# A Nanobody on a Strand-and-Loop Surface: Reading an Interface Replacement by Replacement

## The surface and the starting binder

The surface covered by this binder is a mixed one. Several strands offer nonpolar side chains set among serines, acidic residues and an arginine, and neighbouring loops add a methionine, prolines, alanines and exposed backbone. It belongs to a DUF4288 domain-containing protein from Bacillus, and the sequence shown may be one domain of it. The binder is a nanobody, a single antibody domain that reaches its target mainly through three loops, CDR1, CDR2 and CDR3.

Structures and binding outcomes alike were computed here, not measured in a laboratory.

Target sequence: MRQLYSAKLLFESISSPSNMPDKIFEERIILVRAKNHRKVKDIVKKSFPEETFENAAGGQTTIKLAAILDVFELIDHLDQESLHLSEVYSRHLIFDKETSAKEAIEAYSLDK

Starting binder sequence: EVQLVESGGGLVQAGGSLRLSCVASGIKLSNWFLAWYRQPPGNERDWVATIGRFVTEYADSVKGRFTVSRDNAKNTLYLQMNSLEPEDTATYYCWDHPQNIWGQGTLVTVSS

Backbone model:
């Protein structure tokens, strides 16, 4: 029986001609049905092969899966009525006792 | 022909507001990653803001003052700039991933 997982993925983008001052990565969280953790990784690697295509700037863009950052097994009862407020990813962060919430937000916020 | 065209730049006094537009033709604007960059006179292009499928992000220097948005029906990316400061003076560019294409820019000058 397949279980439901969430997988946190990191994609790397490289484009030519080199006209972008920054390096672009994309973080995605996706749902995957698999028998176990190892099968999640196999399915993700097969489903997101490296893609190279011509871009509008006369060069090429390559998008590749750089890493599977985390895999989290979900409760099996996700359906239309149970999706609201469903937890699809969680982890605990452990800081020194003196750490304020403001400091923790600054360290881990995506909104920077 | 694929093009991004910025507009809405001009001269404004410090504390003022401007709204920039970036209109795409020949492509639909990507749902993946759209960005505003700016190039101050004599400097390199600096990241200002991005809008992806689910998340918007801002450079620290513009947080709380600038808002990025999009109108898919008009194939247009916007940058609302409030509380403008002289250091916001720059040519503003939009950029589309994965097409790796820039617009020609629109000049914003903020006088003290």

Residues are numbered sequentially along each chain, not by an antibody scheme.

In the starting model, CDR3 did much of the work. Binder Trp95 lay against the target's Met20 and Ile24, and His97 hydrogen-bonded to Ser13 while touching Ile63. Pro98 rested on Phe53, and its backbone hydrogen-bonded to Thr61. Gln99 held Ala56 through both backbone and side chain. The side chain of Asn100 hydrogen-bonded to the backbone of Ser16 and Pro17, and its own backbone to Asn19. Ile101 covered Ala56.

From CDR1, Trp32 met Ile63 and Phe33 met Ile24. From CDR2, Arg53 formed a salt bridge with Glu26 but also sat near Arg28, a like charge. The framework added Val2 on Ala56, Tyr37 around Met20, Pro21 and Asp22, and Trp102 around Asn19, Met20 and Pro21.

## CDR1 and the polar grip of CDR3

The first step combined three replacements, Trp32Tyr in CDR1 with Gln99Asn and Asn100Val in CDR3. The variant was predicted to be a far weaker binder than the working design, which stayed unchanged. The modelling could not place it reliably, so its new contacts are unknown. One likely factor is that valine has no side-chain group to replace asparagine's hydrogen bonds to the backbone of the target's Ser16 and Pro17.

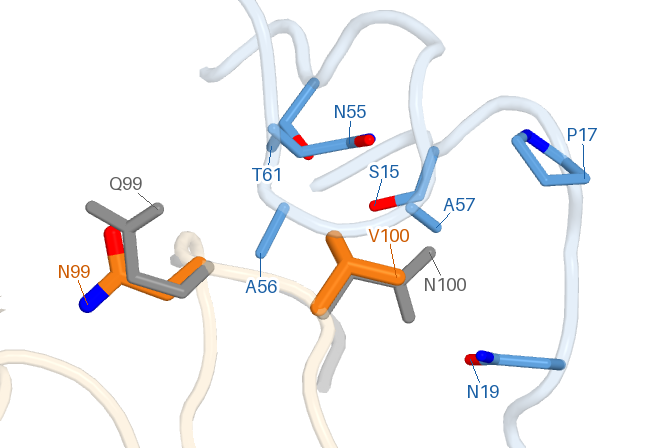
Binder replacements Gln99Asn and Asn100Val near target residues Ser15, Pro17, Asn19 and Ala56, with the old side chains gray, the new ones orange and the target blue. These views use one predicted model apiece and draw its polar contacts as dashes; the text follows the consensus of the predictions, so the two can differ.

The next step joined Phe33Ser in CDR1, Thr56Leu in CDR2 and Asn100Ile in CDR3. Once these were made, the modelled interaction with the target was weakened, and the variant was set aside. Ser33 hardly reached the target's Ile24, and residue 56 had no steady contact before or after. Ile100 touched more of the target, including Pro17, Met20 and Ala57, but lost asparagine's hydrogen bonds. The whole pose shifted: Trp32 gained Glu12, Ser13 and Ile24, while Tyr37 left Met20 and Trp95 left Ile24. Added nonpolar contact probably did not repay the lost polar and aromatic ones.

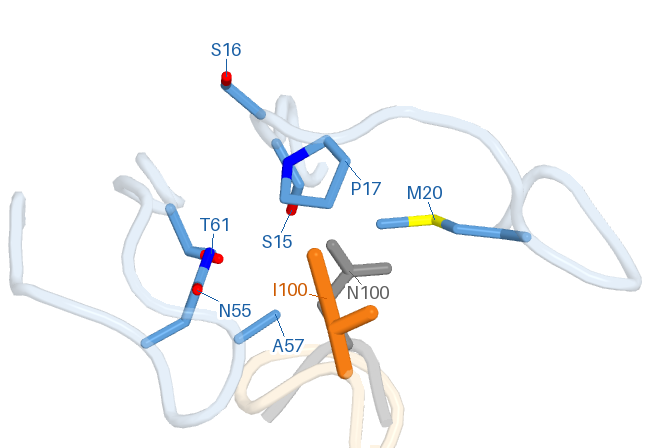
Binder replacement Asn100Ile, with target residues Ser15, Ser16, Pro17, Met20, Asn55 and Ala57.

## The centre of CDR3

A single replacement followed in CDR3, His97Leu. Regarding the target, the variant was predicted to be a better binder than the working design, and it was carried forward. His97 had hydrogen-bonded to the target's Ser13 and touched Ile63; Leu97 gave up that bond, stayed against Ser13 and met Ile24. With nothing else changed, the gain belongs to this replacement. A plausible reason is that leucine's nonpolar side chain suits the nearby isoleucine better than histidine's polar ring.

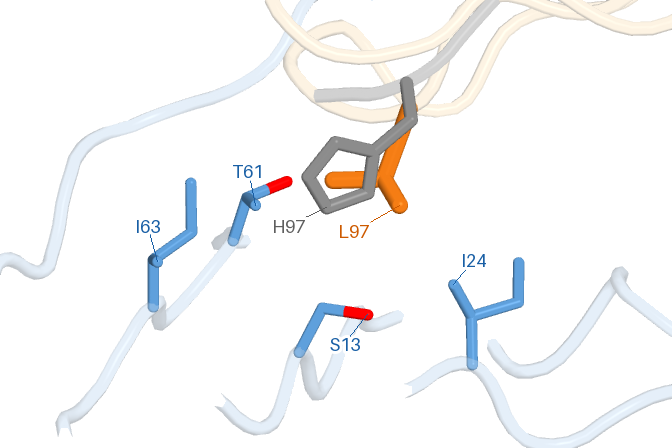
Binder replacement His97Leu, with target residues Ser13, Ile24, Thr61 and Ile63.

From that new working design, the next step made Phe33Leu, Arg53Asn, Asn100Arg and Ile101Arg together. Scored against the target, the variant showed a large predicted loss in affinity and was dropped. No dependable pose emerged. Before the change, Ile101 had covered the target's Ala56 and Ala57, and Asn100 had touched Ser15, Asn55 and Ala57 besides making its hydrogen bonds. Long, charged arginines probably suit those small contacts poorly, though the four effects cannot be separated.

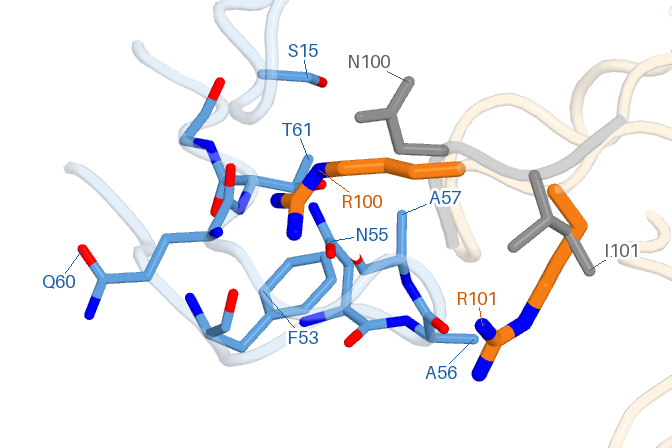
Binder replacements Asn100Arg and Ile101Arg, laid onto the earlier design's pose, with target residues Ser15, Asn55, Ala56 and Ala57.

Arg53Lys in CDR2 was then combined with Leu97Ile and Pro98Ser in CDR3. Together these appeared strongly detrimental to predicted binding, and the working design stood. The old residues had paired with the target's Glu26, met Ser13 and Ile24, and rested on Phe53, respectively. The new model was too uncertain to show what replaced them. Lysine keeps the positive charge and isoleucine stays nonpolar, so the clearest chemical change was from proline to small, polar serine, but the contacts cannot confirm it as the cause.

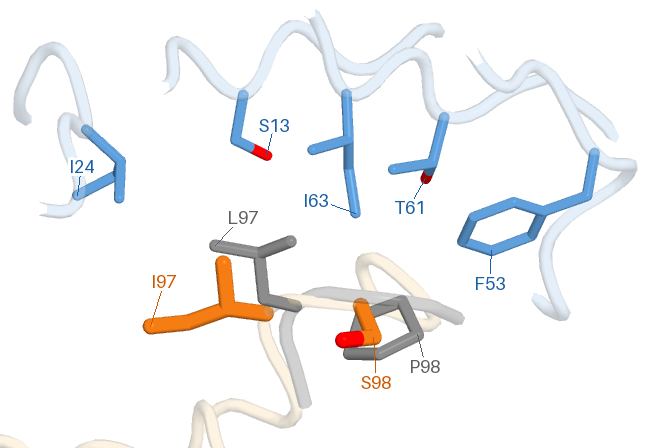
Binder replacements Leu97Ile and Pro98Ser, with target residues Ser13, Ile24, Phe53, Thr61 and Ile63.

## Where CDR1 meets CDR3

The next step brought together Trp32Tyr in CDR1, Phe54Arg in CDR2 and Leu97His in CDR3. With these in place, predicted binding fell, and none was kept. Tyr32 retained the hydrogen bond to the target's Glu26 and the contact with Ile63 that Trp32 had in the working design, losing only Ser13. Residue 54 had no steady contact either way. His97 regained a hydrogen bond to Ser13 but left Ile24. That fits the earlier comparison of histidine and leucine, although three changes were made at once.

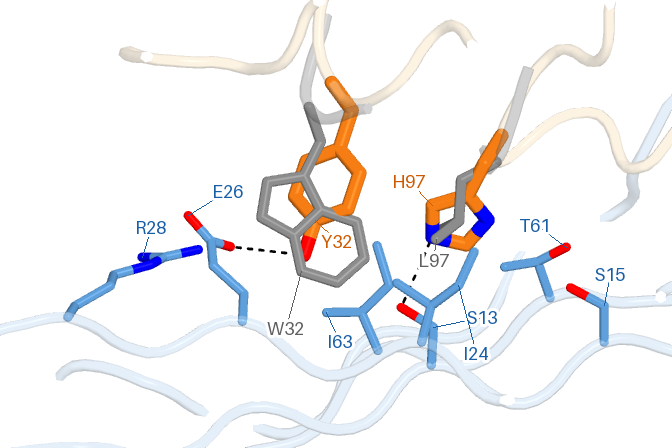
Binder replacements Trp32Tyr and Leu97His, with target residues Ser13, Ile24, Glu26 and Ile63.

Three neighbours in CDR3 changed next, as Pro98Asn, Gln99Asn and Asn100Pro. This variant was predicted to be a far weaker binder than the working design and was discarded. Asn98 stayed on the target's Phe53, but its backbone hydrogen bond moved from Thr61 to Ala56. Asn99 still touched Ala56 without hydrogen-bonding to it. Pro100 kept a backbone hydrogen bond with Asn19 and lost the side-chain bonds to the backbone of Ser16 and Pro17. Leu97 moved from Ile24 to Thr61 and Ile63. The shared loss of polar contacts probably mattered, as proline's side chain cannot hydrogen-bond.

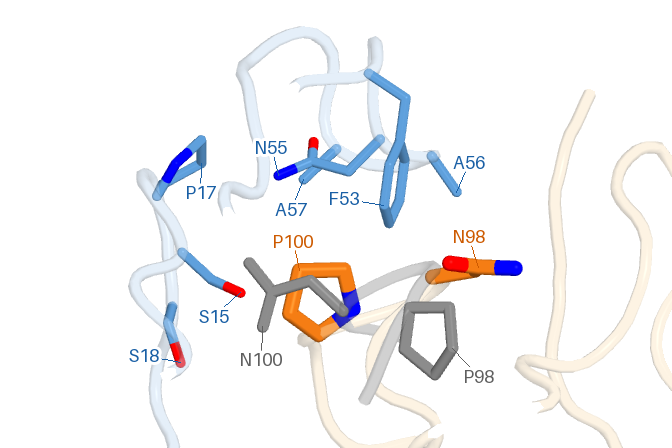
Binder replacements Pro98Asn and Asn100Pro, with target residues Ser15, Pro17, Ser18, Phe53, Asn55 and Ala56.

## The nonpolar floor and the charged edge

Four replacements came next: Phe33Leu, Arg53Leu, Trp95Gly and Leu97Met. Once they were made, the modelled interaction with the target was severely undermined, and the working design was retained. No reliable placement was found. Trp95 had covered the target's Met20 and Ile24, and glycine has no side chain with which to do so. That is the most drastic loss of the four, yet its share remains unproven, because Arg53Leu also removed the charge facing Glu26.

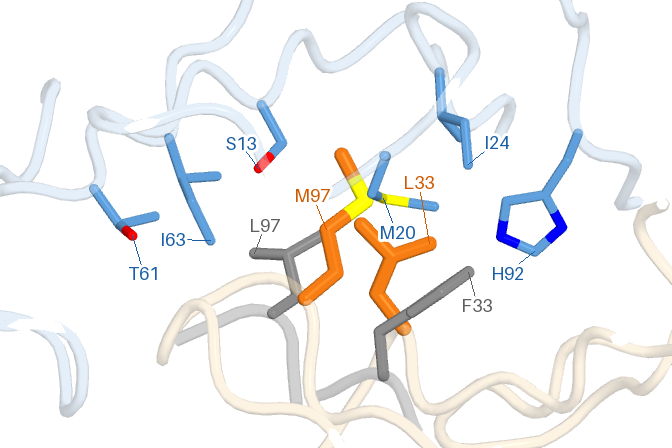
Binder replacements Phe33Leu and Leu97Met, with target residues Ser13, Met20, Ile24 and Ile63.

Another group of four followed: Phe33Trp, Arg53Lys, Gln99Tyr and Asn100His. Regarding the target, the variant was predicted to be a much worse binder than the working design, and it went no further. Its pose, too, was unresolved. Gln99 and Asn100 had held the target's Ala56, Pro17 and Asn19 through hydrogen bonds. The rings of tyrosine and histidine are bulkier and may not fit so closely, but Phe33Trp also added bulk, so the cause stays open.

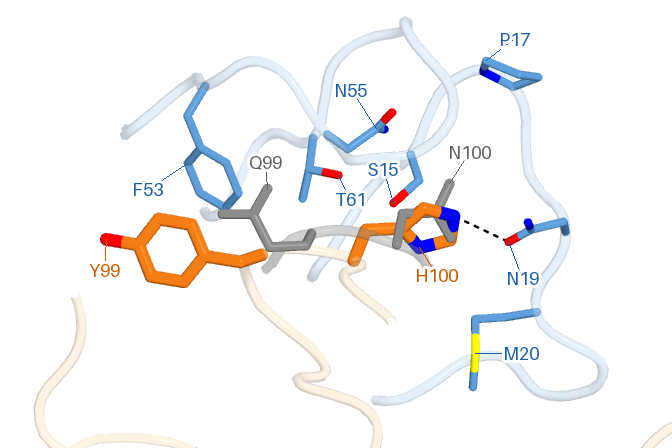
Binder replacements Gln99Tyr and Asn100His, with target residues Ser15, Pro17, Asn19, Phe53 and Asn55.

The next step spanned all three loops, with Lys28Thr and Trp32Tyr in CDR1, Val55Ser in CDR2 and Pro98Ile in CDR3. Scored against the target, the variant showed a predicted gain in affinity, and all four replacements were carried forward. Tyr32 again kept the target's Glu26 and Ile63 while giving up Ser13. Ile98 stayed on Phe53, kept the backbone hydrogen bond to Thr61 and added Ile63. Arg53 now also lay against Arg28. Residues 28 and 55 touched nothing steadily. The contacts do not reveal which replacement deserves the credit.

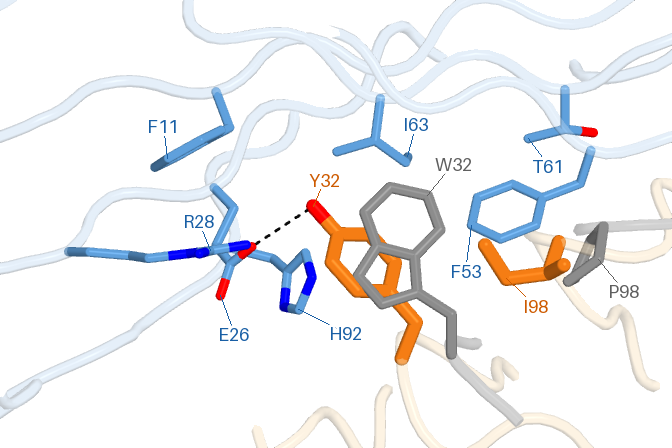
Binder replacements Trp32Tyr and Pro98Ile, with target residues Glu26, Arg28, Phe53, Thr61 and Ile63.

## The outer face of CDR1 and its nonpolar neighbours

Asn31Thr, in CDR1, was tested alone. It appeared inconsequential for predicted binding, and the working design kept Asn31. Neither asparagine nor threonine had a steady contact with the target, which probably explains why exchanging one small polar residue for another changed so little.

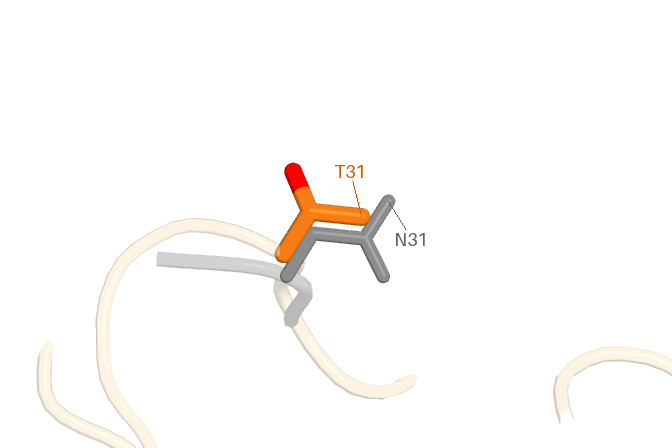
Binder replacement Asn31Thr, with no target residue close enough to be drawn.

Phe33Leu, Phe54Tyr and Ile101Leu then went in together. With them in place, predicted binding stayed about level, and they were not adopted. Leu33 still met the target's Ile24, and residue 54 remained without a steady contact. Leu101 kept Ala56 but lost Ala57; elsewhere Val2 left Ala56, and Asn100 lost its backbone hydrogen bond to Asn19. At positions 33 and 101 one nonpolar side chain replaced another, which may be why the combination was tolerated.

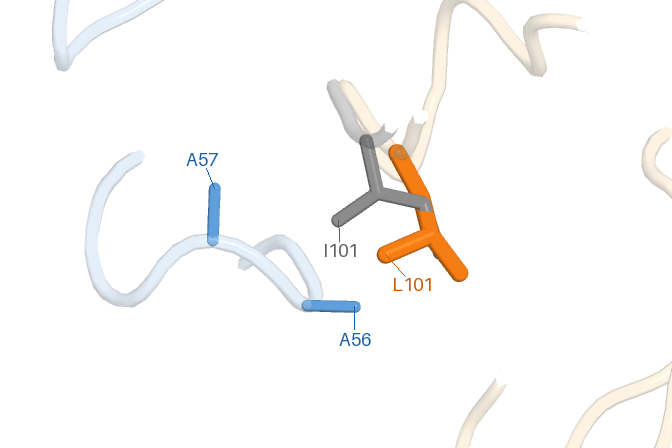
Binder replacement Ile101Leu, with target residues Ala56 and Ala57.

The next step paired Phe33Met and Leu34Asn in CDR1 with Phe54Arg in CDR2. The variant was predicted to be a stronger binder than the working design, and all three replacements were kept. Met33 still covered the target's Ile24, while residues 34 and 54 had no steady contact. The surroundings rearranged: Tyr32 exchanged its hydrogen bond to Glu26 for one to Glu51 and gained Phe53, and Leu97 moved from Ile24 to Ile63. This new arrangement may have helped, but no single replacement can be credited.

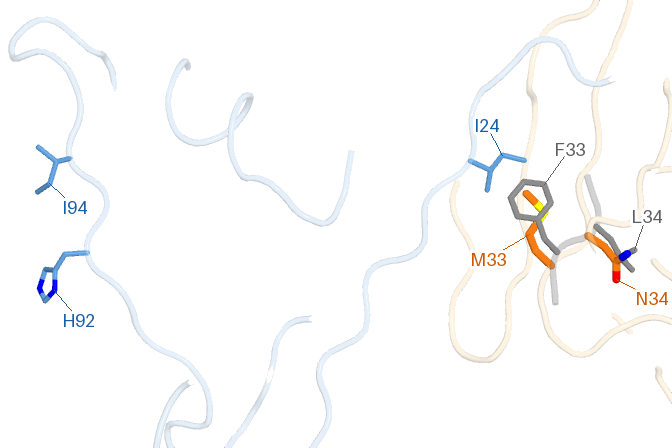
Binder replacements Phe33Met and Leu34Asn, with target residues Ile24, His92 and Ile94.

## CDR2 beside Arg28, and CDR3 once more

Arg53Tyr was next combined with Ile98Phe, Asn100Ile and Ile101Val. Once these were made, the modelled interaction was severely weakened, and the working design was unchanged. In that design Arg53 lay on the target's Arg28, no longer paired with Glu26, and Asn100 still hydrogen-bonded to the backbone of Pro17. The variant's own contacts could not be settled. Isoleucine at 100 again removed a side chain able to hydrogen-bond, a probable but unisolated contributor.

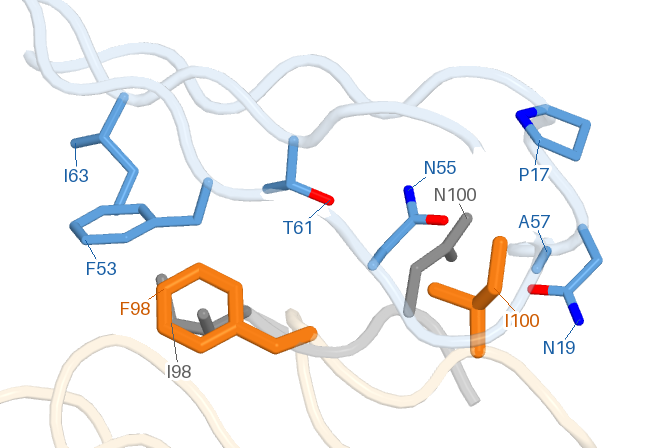
Binder replacements Ile98Phe and Asn100Ile, with target residues Pro17, Asn19, Phe53, Asn55 and Ile63.

A further step made Tyr32Lys, Arg53Ile, Leu97Ala and Ile101Pro. Regarding the target, this variant was predicted to be a far worse binder than the working design and was rejected. Its pose was not credible enough to read. Tyr32 had touched the target's Phe53 and Ile63, and Leu97 had met Ser13 and Ile63. A charged lysine and a much smaller alanine probably serve those nonpolar neighbours less well, though the other two replacements may have contributed.

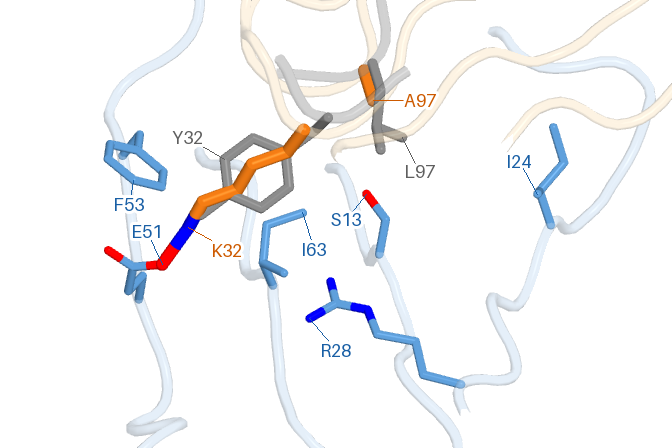
Binder replacements Tyr32Lys and Leu97Ala, with target residues Ser13, Glu51, Phe53 and Ile63.

Arg53Asn was then tried by itself. Scored against the target, it showed essentially no predicted change in affinity, and Arg53 was retained. Asn53 lost the contact with the target's Arg28 and made no steady one of its own. Tyr32 also left Ile63, and the framework's Lys63 lost a salt bridge with Asp111. Arg53 had been lying beside a like charge, so it may have been contributing little.

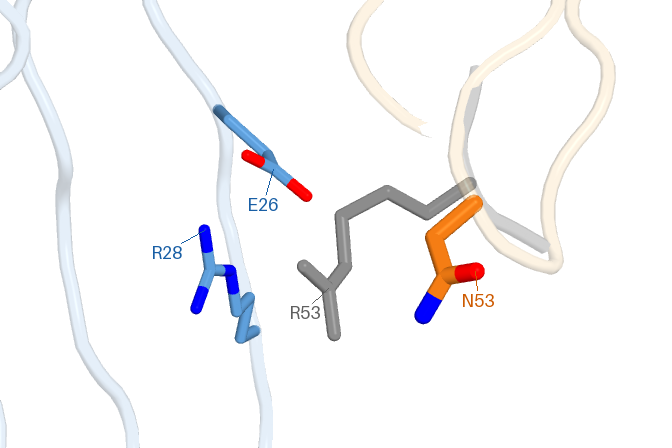
Binder replacement Arg53Asn, with target residues Glu26 and Arg28.

Ile98Ala was also tested alone. It appeared inconsequential for predicted binding, and Ile98 stayed. Alanine gave up the target's Ile63 but kept Phe53 and the backbone hydrogen bond to Thr61, while Gln99 gained a backbone hydrogen bond with Ala57. The contacts that survived were probably enough, and the reach to Ile63 was not essential here.

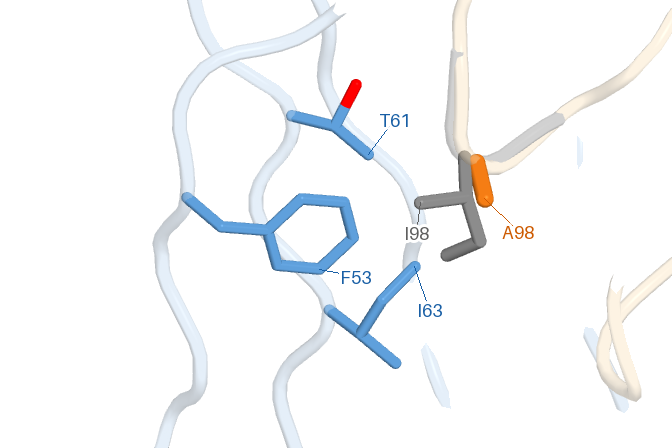
Binder replacement Ile98Ala, with target residues Phe53, Thr61 and Ile63.

Tyr58Arg, in CDR2, was another single replacement. With it in place, predicted binding stayed about level, and the working design kept Tyr58. Neither side chain had a steady contact with the target, so even this change from an aromatic to a charged residue had little to act on.

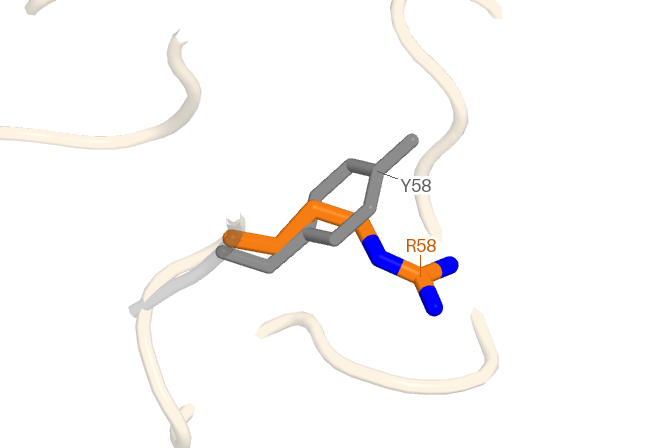
Binder replacement Tyr58Arg, with no target residue close enough to be drawn.

## The complete interface

The best design overall was therefore the one that first carried Phe33Met, Leu34Asn and Phe54Arg, on top of His97Leu, Lys28Thr, Trp32Tyr, Val55Ser and Pro98Ile. It was predicted to bind far better than the starting binder, and its modelled interface was confident.

Final binder sequence: EVQLVESGGGLVQAGGSLRLSCVASGITLSNYMNAWYRQPPGNERDWVATIGRRSTEYADSVKGRFTVSRDNAKNTLYLQMNSLEPEDTATYYCWDLIQNIWGQGTLVTVSS

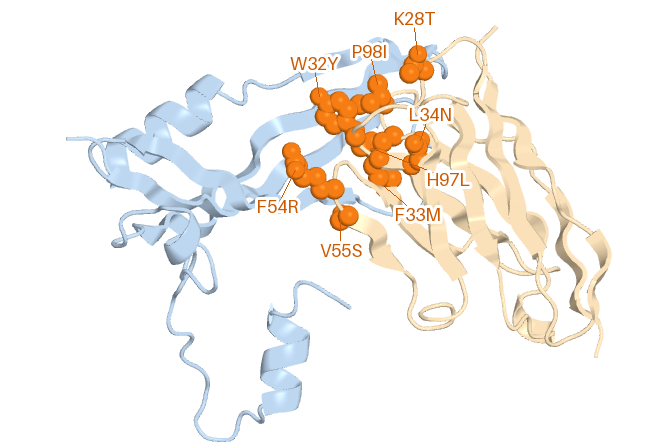
The whole final complex, with the target pale blue, the binder pale orange and the side chains that differ from the start shown as orange spheres.

## What this target wants from a binder

The predictions favor a nonpolar CDR3 centre held in place by polar contacts. Position 97 offers the clearest lesson: leucine outperformed histidine in a direct comparison, beside the target's Ser13, Ile24 and Ile63. Isoleucine, methionine and alanine there appeared only in failed combinations, so they remain unjudged on their own.

Asparagine is the favored choice at position 100, where its side chain bonds to target backbone. Valine, isoleucine, arginine, proline and histidine all came with predicted losses, though always alongside other changes. Glutamine at 99 deserves similar caution, since asparagine and tyrosine were tried only in losing groups. Trp95, over Met20 and Ile24, is best left alone: its one replacement, glycine, belonged to a combination that fared far worse.

Position 98 needs to keep its contact with Phe53 and its backbone bond to Thr61; isoleucine and alanine performed alike. At 101, beside Ala56 and Ala57, leucine was tolerated in company, while arginine, valine and proline accompanied large losses.

In CDR1, tyrosine at 32 and methionine at 33 belong to the best design, and leucine at 33 was tolerated in one combination but not in others. Arginine at 53 looks dispensable, because asparagine alone matched it. Positions 31 and 58, without steady contacts, offer little leverage by themselves. What the predictions advise against most is disturbing several CDR3 contacts at once, above all the hydrogen bonds of Gln99 and Asn100.